# Editing a minibinder against a HEPN domain protein

The target is the pEK499-p136 HEPN domain-containing protein from an unclassified Pseudoalteromonas.

Target sequence: MHLGKLYSRFECRYRSYKSRIYQIQQIPSSEQWKFNYCSEVLISDIWQSWSAFSRELIFSSCRGTVARNGDFIQERTTTIGNCWKRLGYESSRFLRNNNLSDTGHNSFLIRKEPTWGDIENVPVIVDGLSPNNKSNLISSFGSFSQLKDLQLVRNACAHKNVETISDLYDLAGRYSFVKITTPTDLAWSHKKGTTELAIDIWLEEMLTIANLTTEKR

Starting binder: QEELSDEEILMFRRFAKAFLLSFFFGLDFEDLVKELFGADDDDDEEELEEEIERFREYLEEQGIDLNSDDEEETIRKLFDLIRYLEDEFREN

Every structure and outcome here is a model's prediction, plausible but unverified by experiment.

## 1. Phe25Trp/Glu88Ala

Does Phe25Trp/Glu88Ala give better affinity than the incumbent, our best design so far?

Result: No, predicted affinity is far poorer. The binder's Phe25 rests against target Gln23, Ile24, Ile27 and Cys38, and its Glu88 pairs with target Arg111. The variant cannot be placed reliably. Tryptophan may be too bulky, and alanine cannot form a salt bridge.

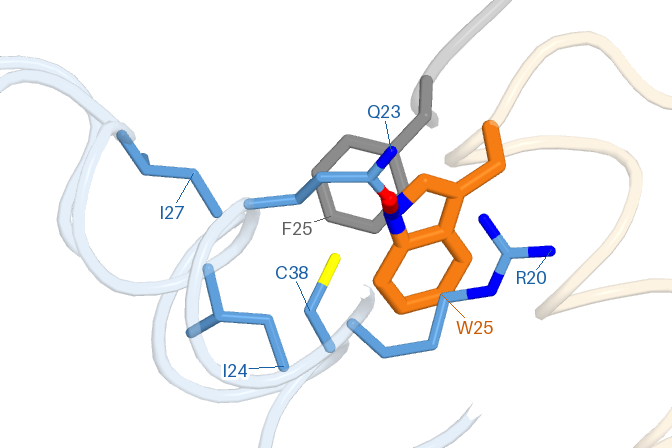
Phe25Trp beside target Gln23, Ile24, Ile27 and Cys38, with the old side chain gray, the new one orange and target residues blue. Only one of the repeated predictions is pictured each time, with dashes for its possible hydrogen bonds; the discussion ignores those that don't recur across predictions.

## 2. Asp6Tyr/Lys17Tyr

Would Asp6Tyr/Lys17Tyr be worth keeping?

Result: No, modelled binding declines sharply. On the binder's first helix, Tyr6 still reaches target Ile110 but gives up aspartate's salt bridge and hydrogen bond to target Arg111. At binder position 17, tyrosine keeps lysine's packing but loses its hydrogen bonds to target Ser44 and Gln48. Either loss could contribute.

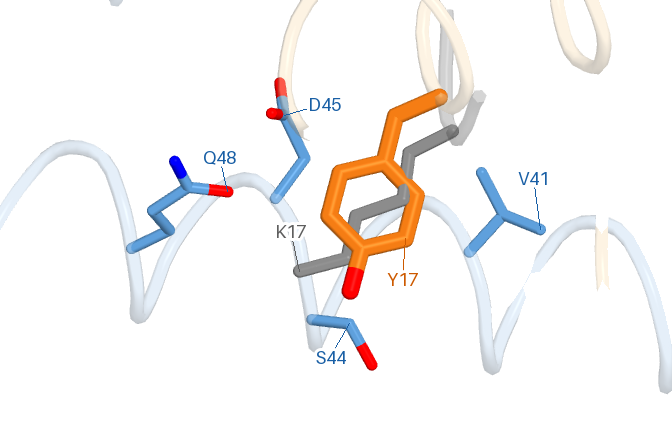
Lys17Tyr with target Val41, Ser44, Asp45 and Gln48.

## 3. Asp40Trp/Glu86Asn

How does Asp40Trp/Glu86Asn compare with the incumbent?

Result: It is predicted to fall short. Binder loop position 40 only grazes the target, before and after. On the binder's fourth helix, the shorter Asn86 loses glutamate's hydrogen bond to target Ser44, making it the likelier cause.

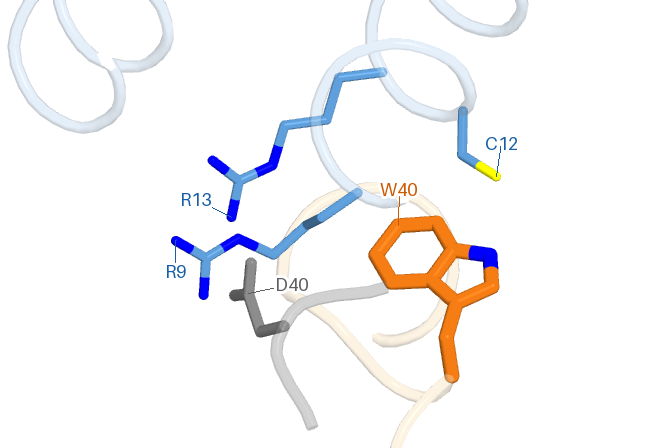
Asp40Trp near target Arg9, Cys12 and Arg13, with the old binder laid onto the new pose.

## 4. Ala39Lys/Glu91Pro

Any binding benefit from Ala39Lys/Glu91Pro?

Result: None; the model finds a large liability. Binder position 39 makes no lasting contact either way. Near the binder's end, Glu91 hydrogen-bonds to target Trp47 and pairs with target Arg154. Proline can do neither, which probably explains the drop.

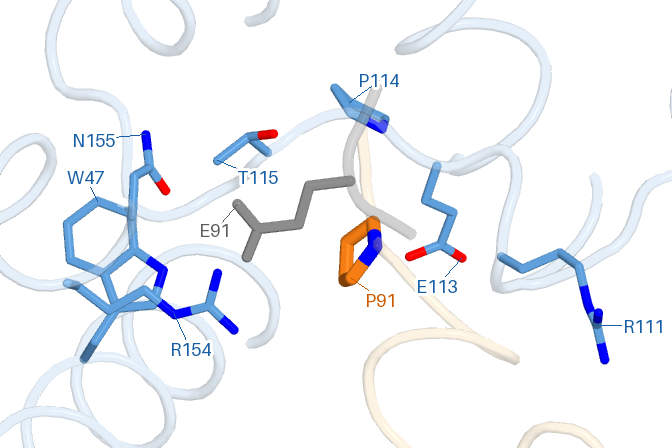
Glu91Pro with target Trp47, Thr115 and Arg154.

## 5. Lys17Phe/Leu21Phe

Does Lys17Phe/Leu21Phe raise affinity?

Result: No, computed affinity is about equal, and the incumbent stays. The binder's Phe17 trades hydrogen bonds for new packing against target Tyr17 and Leu42. Its Phe21 keeps leucine's contacts with target Cys38 and Val41 while reaching target Arg20 and Ile24. The added packing may offset the lost polar contacts.

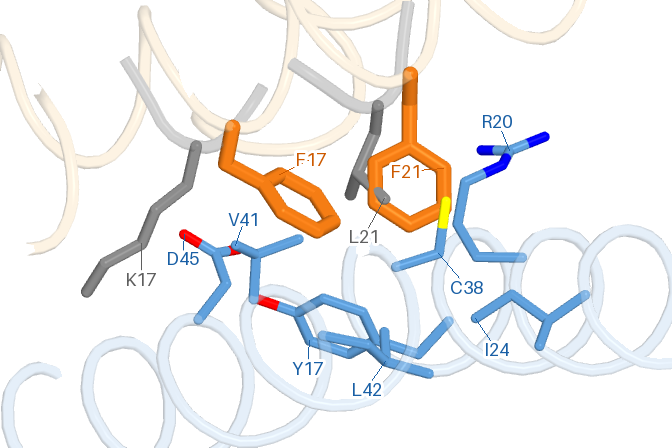
Lys17Phe/Leu21Phe among target Tyr17, Arg20, Ile24, Cys38, Val41 and Leu42.

## 6. Arg14His/Asp80Phe

If we adopt Arg14His/Asp80Phe, is it worth keeping?

Result: Yes, predicted binding improves, and this becomes the incumbent. The binder's Arg14 sits close to the like charge of target Arg13. Histidine, smaller and mostly neutral, plausibly relieves that repulsion, and it hydrogen-bonds to target Asp45 while touching target Gln48 and Ser49. Binder position 80 stays off the interface, though its share cannot be separated.

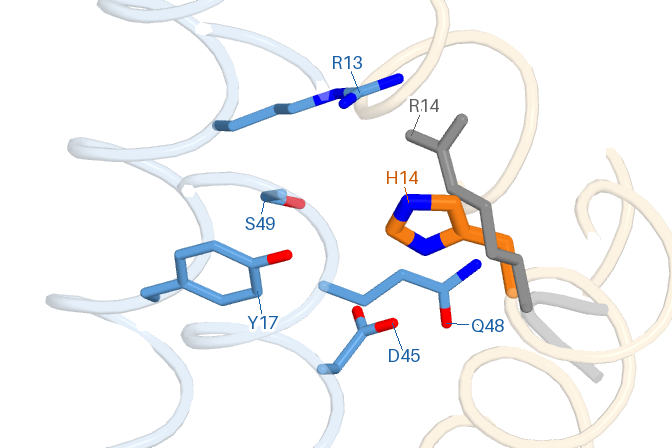
Arg14His with target Arg13, Asp45, Gln48 and Ser49.

## 7. Asp6Ala/Phe89Tyr

Where does Asp6Ala/Phe89Tyr stand against the incumbent?

Result: Its expected affinity is lower. The binder's Ala6 still touches target Ile110 but cannot supply aspartate's salt bridge or hydrogen bond to target Arg111, a likely cost. Its Tyr89 lies against those same residues as phenylalanine does, with no evident partner for the hydroxyl.

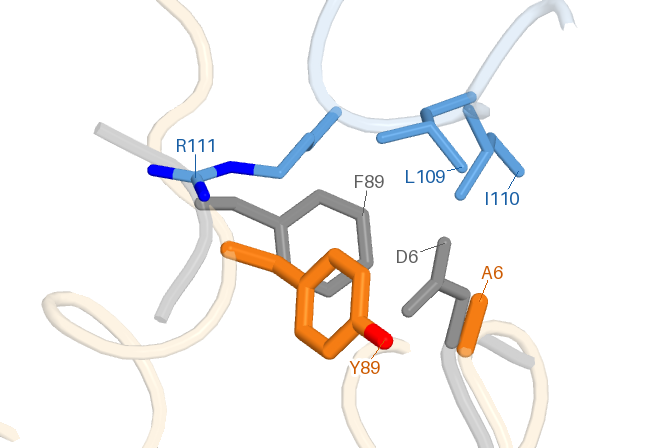
Asp6Ala/Phe89Tyr beside target Ile110 and Arg111.

## 8. Leu32Pro/Glu86Asp

Is there anything to gain from Leu32Pro/Glu86Asp?

Result: No, the predicted penalty is large. The binder's Asp86 keeps the charge but loses the hydrogen bond to target Ser44, suggesting that reach matters. Binder position 32 only brushes the target, but proline there could distort the second helix.

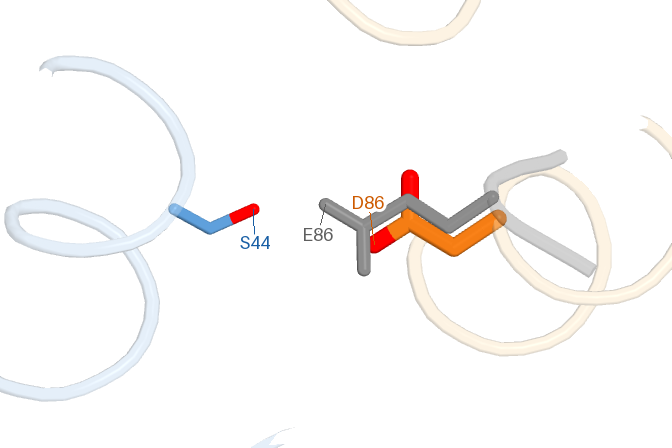
Glu86Asp and target Ser44.

## 9. Phe89Tyr/Arg90Lys

Does Phe89Tyr/Arg90Lys give better affinity?

Result: No, modelled affinity is poorer. The binder's Tyr89 again keeps its packing on target Ile110 and Arg111, and Lys90 adds only a glancing contact. Elsewhere, binder Asp6 loses its hydrogen bond to the target Arg111 backbone and binder Glu7 leaves target Ile110. The patch may be disturbed, but the contacts give no clear reason.

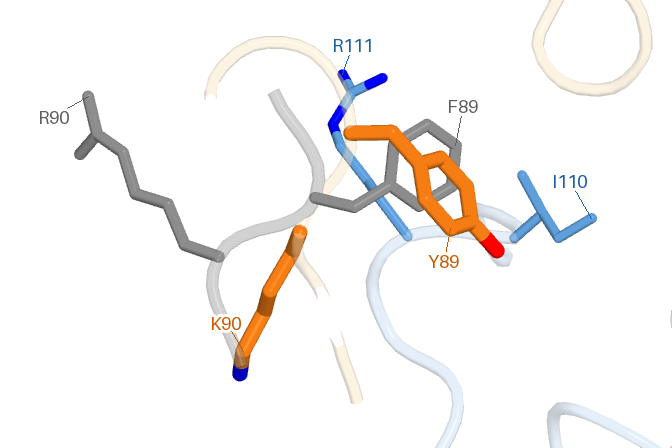
Phe89Tyr/Arg90Lys beside target Ile110 and Arg111.

## 10. Glu7Asp/Glu35Ala

Would Glu7Asp/Glu35Ala earn its place?

Result: No, computed binding declines steeply. On the binder's second helix, Ala35 forfeits glutamate's hydrogen bond to target Ser16 and salt bridge with target Arg20. The shorter binder Asp7 scarcely reaches target Ile110. The cost may be shared between these separate sites.

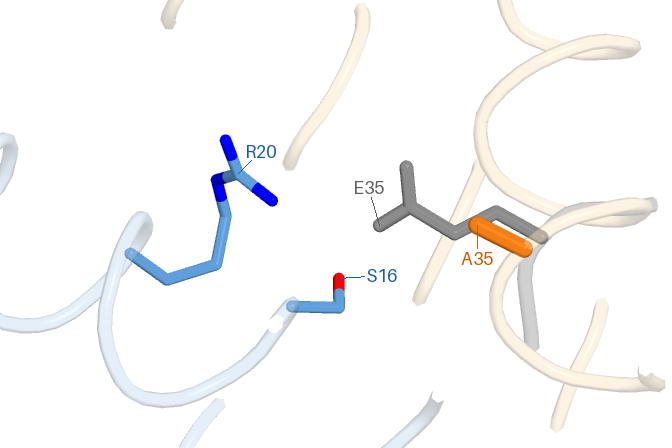
Glu35Ala with target Ser16 and Arg20.

## 11. Arg76Met/Glu86Arg

How does Arg76Met/Glu86Arg fare against the incumbent?

Result: It falls far short in the prediction, with no trustworthy bound arrangement. The binder's Arg76 only skims target Tyr37, whereas its Glu86 hydrogen-bonds to target Ser44. Reversing that charge near target Arg154 is the more plausible cause.

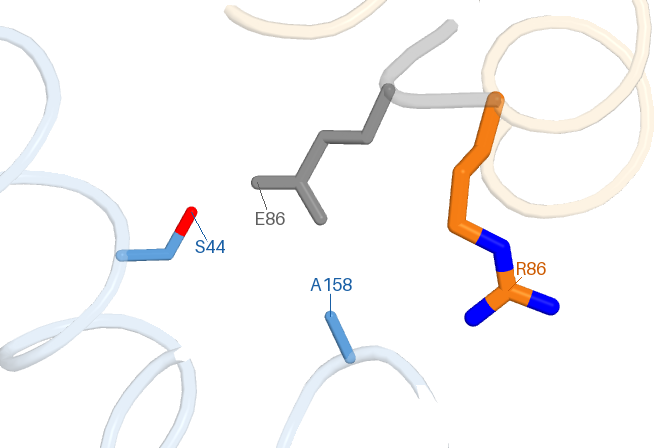
Glu86Arg with target Ser44 and Ala158.

## 12. Leu10Met/Leu21Glu

Any benefit from Leu10Met/Leu21Glu?

Result: None; it is a major predicted liability. The binder's Glu21 gains a salt bridge with target Arg20, but abandons leucine's packing on target Cys38 and Val41 and approaches the like charge of target Asp45. This site appears to prefer a nonpolar side chain. With Met10, the binder's backbone also loses its hydrogen bond to target Gln48.

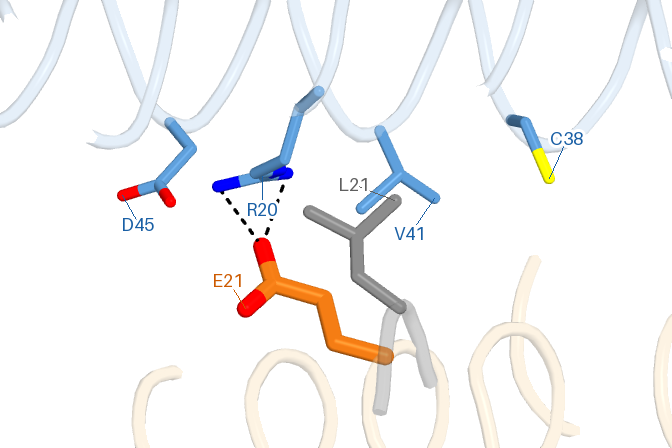
Leu21Glu among target Arg20, Cys38, Val41 and Asp45.

## 13. Leu10Ala/Glu86Val

Does Leu10Ala/Glu86Val improve affinity?

Result: No, expected affinity is much poorer, and the model settles on no dependable placement. Valine cannot replace the hydrogen bond from binder Glu86 to target Ser44. Binder Leu10 bonds to target Gln48 through its backbone, so any cost of alanine is probably indirect.

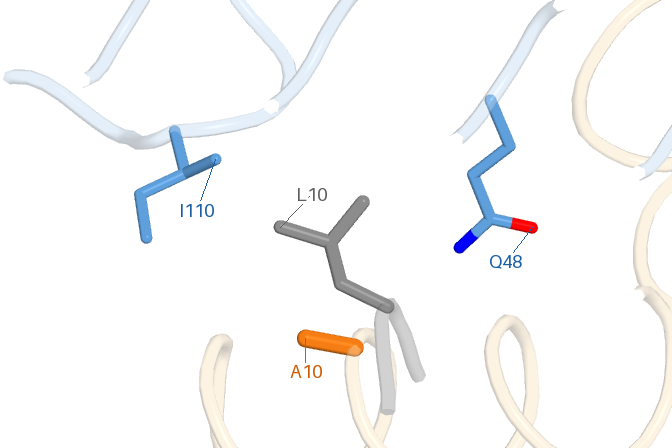
Leu10Ala near target Gln48 and Ile110, with the variant laid onto the earlier design's pose.

## 14. Lys17Ala/Phe79Tyr

Should we keep Lys17Ala/Phe79Tyr?

Result: Yes, modelled binding improves, giving a new incumbent. The binder's Tyr79 retains its packing on target Tyr37 and Glu40 and adds a hydrogen bond to the latter, apparently putting its hydroxyl to use. Binder Ala17 touches only target Asp45, but binder Arg13 and His14 now hydrogen-bond to target Gln48, perhaps standing in for lysine. Neither edit is tested alone.

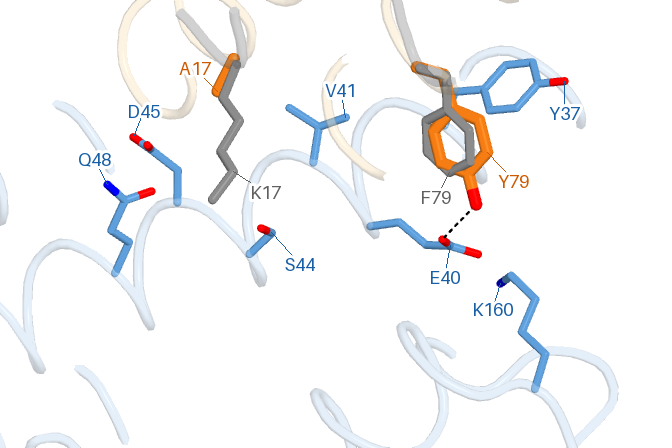
Lys17Ala/Phe79Tyr with target Tyr37, Glu40, Asp45 and Gln48.

## 15. Asp6Glu/Phe25Tyr

How does Asp6Glu/Phe25Tyr measure up?

Result: Its predicted affinity is far below the incumbent's. Despite keeping the charge, binder Glu6 loses aspartate's hold on target Arg111. Binder Tyr25 keeps target Gln23 and Ile24 but loses target Ile27 and Cys38. Both sites seem sensitive to exact fit.

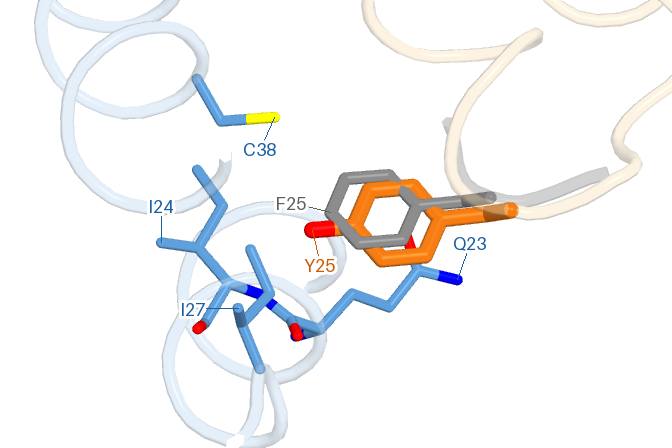
Phe25Tyr against target Gln23, Ile24, Ile27 and Cys38.

## 16. Leu20Val/Phe24Ala

Does binding gain anything from Leu20Val/Phe24Ala?

Result: Yes, there is a predicted benefit, and this becomes the incumbent. Binder Val20 keeps the contact with target Val41. Binder Ala24 sheds the ring's packing on target Trp33, Lys34 and Cys38, while its backbone hydrogen-bonds to that lysine. Binder Glu35 also regains bonds to target Ser16 and Arg20 that are missing in design 14. Smaller side chains may let the helix settle better, though the contacts do not establish this.

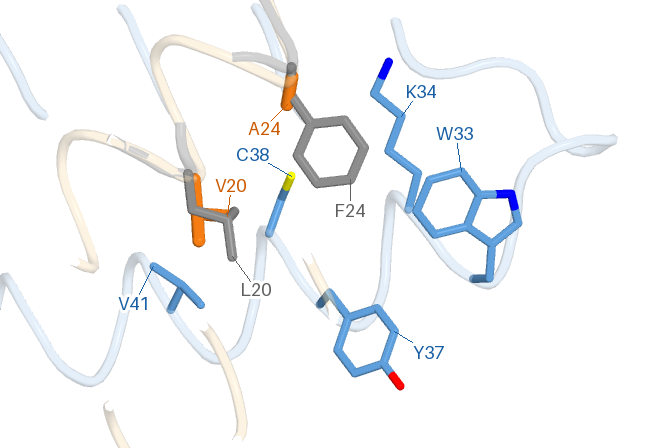
Leu20Val/Phe24Ala with target Trp33, Lys34, Cys38 and Val41.

## 17. Glu72Asp/Phe89Met

Does Glu72Asp/Phe89Met give better affinity?

Result: No, computed affinity is about level, so the incumbent stays. Binder Asp72 still touches target Trp33 and gains a salt bridge with target Lys34, but sits near the like charge of target Glu31. Binder Met89 keeps target Arg111 and loses target Ile110. Gains and losses may cancel.

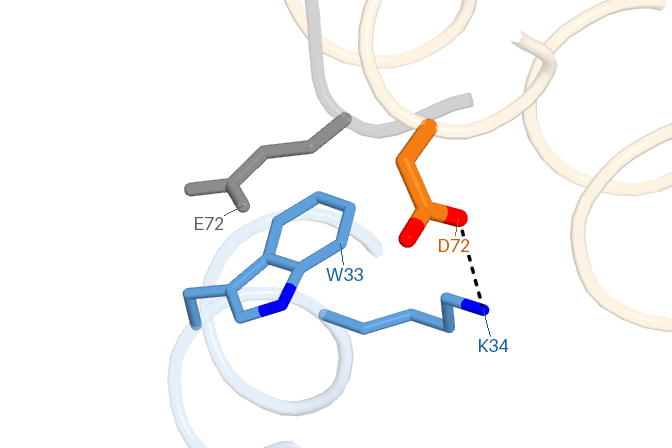
Glu72Asp beside target Trp33 and Lys34.

## 18. His14Tyr/Phe25Tyr

Would His14Tyr/Phe25Tyr be worth adopting?

Result: No, predicted binding declines greatly, and no credible complex emerges. The binder's His14 hydrogen-bonds to target Arg13 and Asp45, an arrangement the longer tyrosine may not fit. Binder Tyr25 again brings a hydroxyl to a largely nonpolar patch.

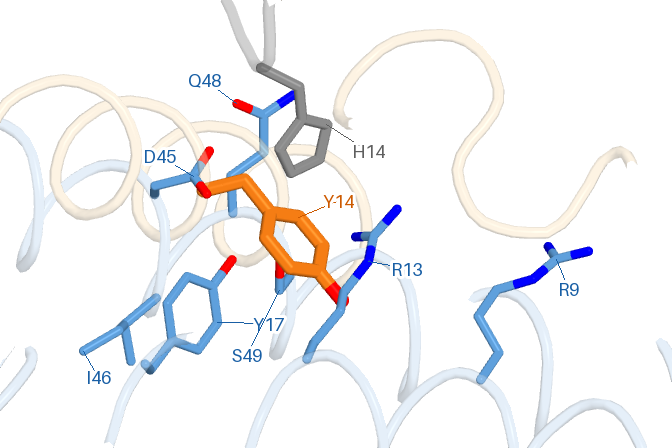
His14Tyr near target Arg13, Asp45, Gln48 and Ser49, with the variant laid onto the earlier design's pose.

## What the target wants

The best overall is design 16, carrying Arg14His/Lys17Ala/Leu20Val/Phe24Ala/Phe79Tyr/Asp80Phe. It is predicted to bind far better than the starting design, with a confidently modelled interface.

Final binder: QEELSDEEILMFRHFAAAFVLSFAFGLDFEDLVKELFGADDDDDEEELEEEIERFREYLEEQGIDLNSDDEEETIRKLYFLIRYLEDEFREN

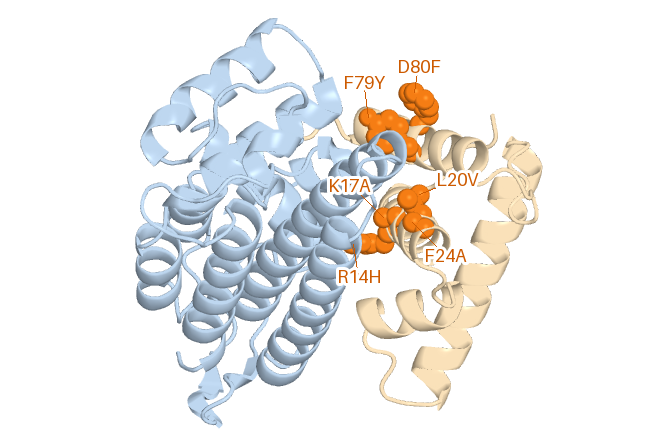
The whole final complex, with the target pale blue, the binder pale orange and side chains that differ from the start as orange spheres.

Because the edits come in pairs, each preference is an inference. The predictions favor acids of the right length facing the target's arginines: binder Asp6 and Glu88 at target Arg111, binder Glu35 at target Arg20, and binder Glu86 and Glu91 at target Arg154, with Glu86 also reaching target Ser44.

Along the binder's first helix, they favor Leu10, a compact polar His14, small residues at 17, 20 and 24, and nonpolar ones at 21 and 25. On its fourth helix, they favor Tyr79 bonding to target Glu40, and phenylalanine or perhaps methionine at 89.

What they disfavor in the binder is a charge at 21, tyrosine or tryptophan at 25, tyrosine at 89, proline at 32 or 91, and every replacement tried for Asp6 or Glu86, even those that keep the charge.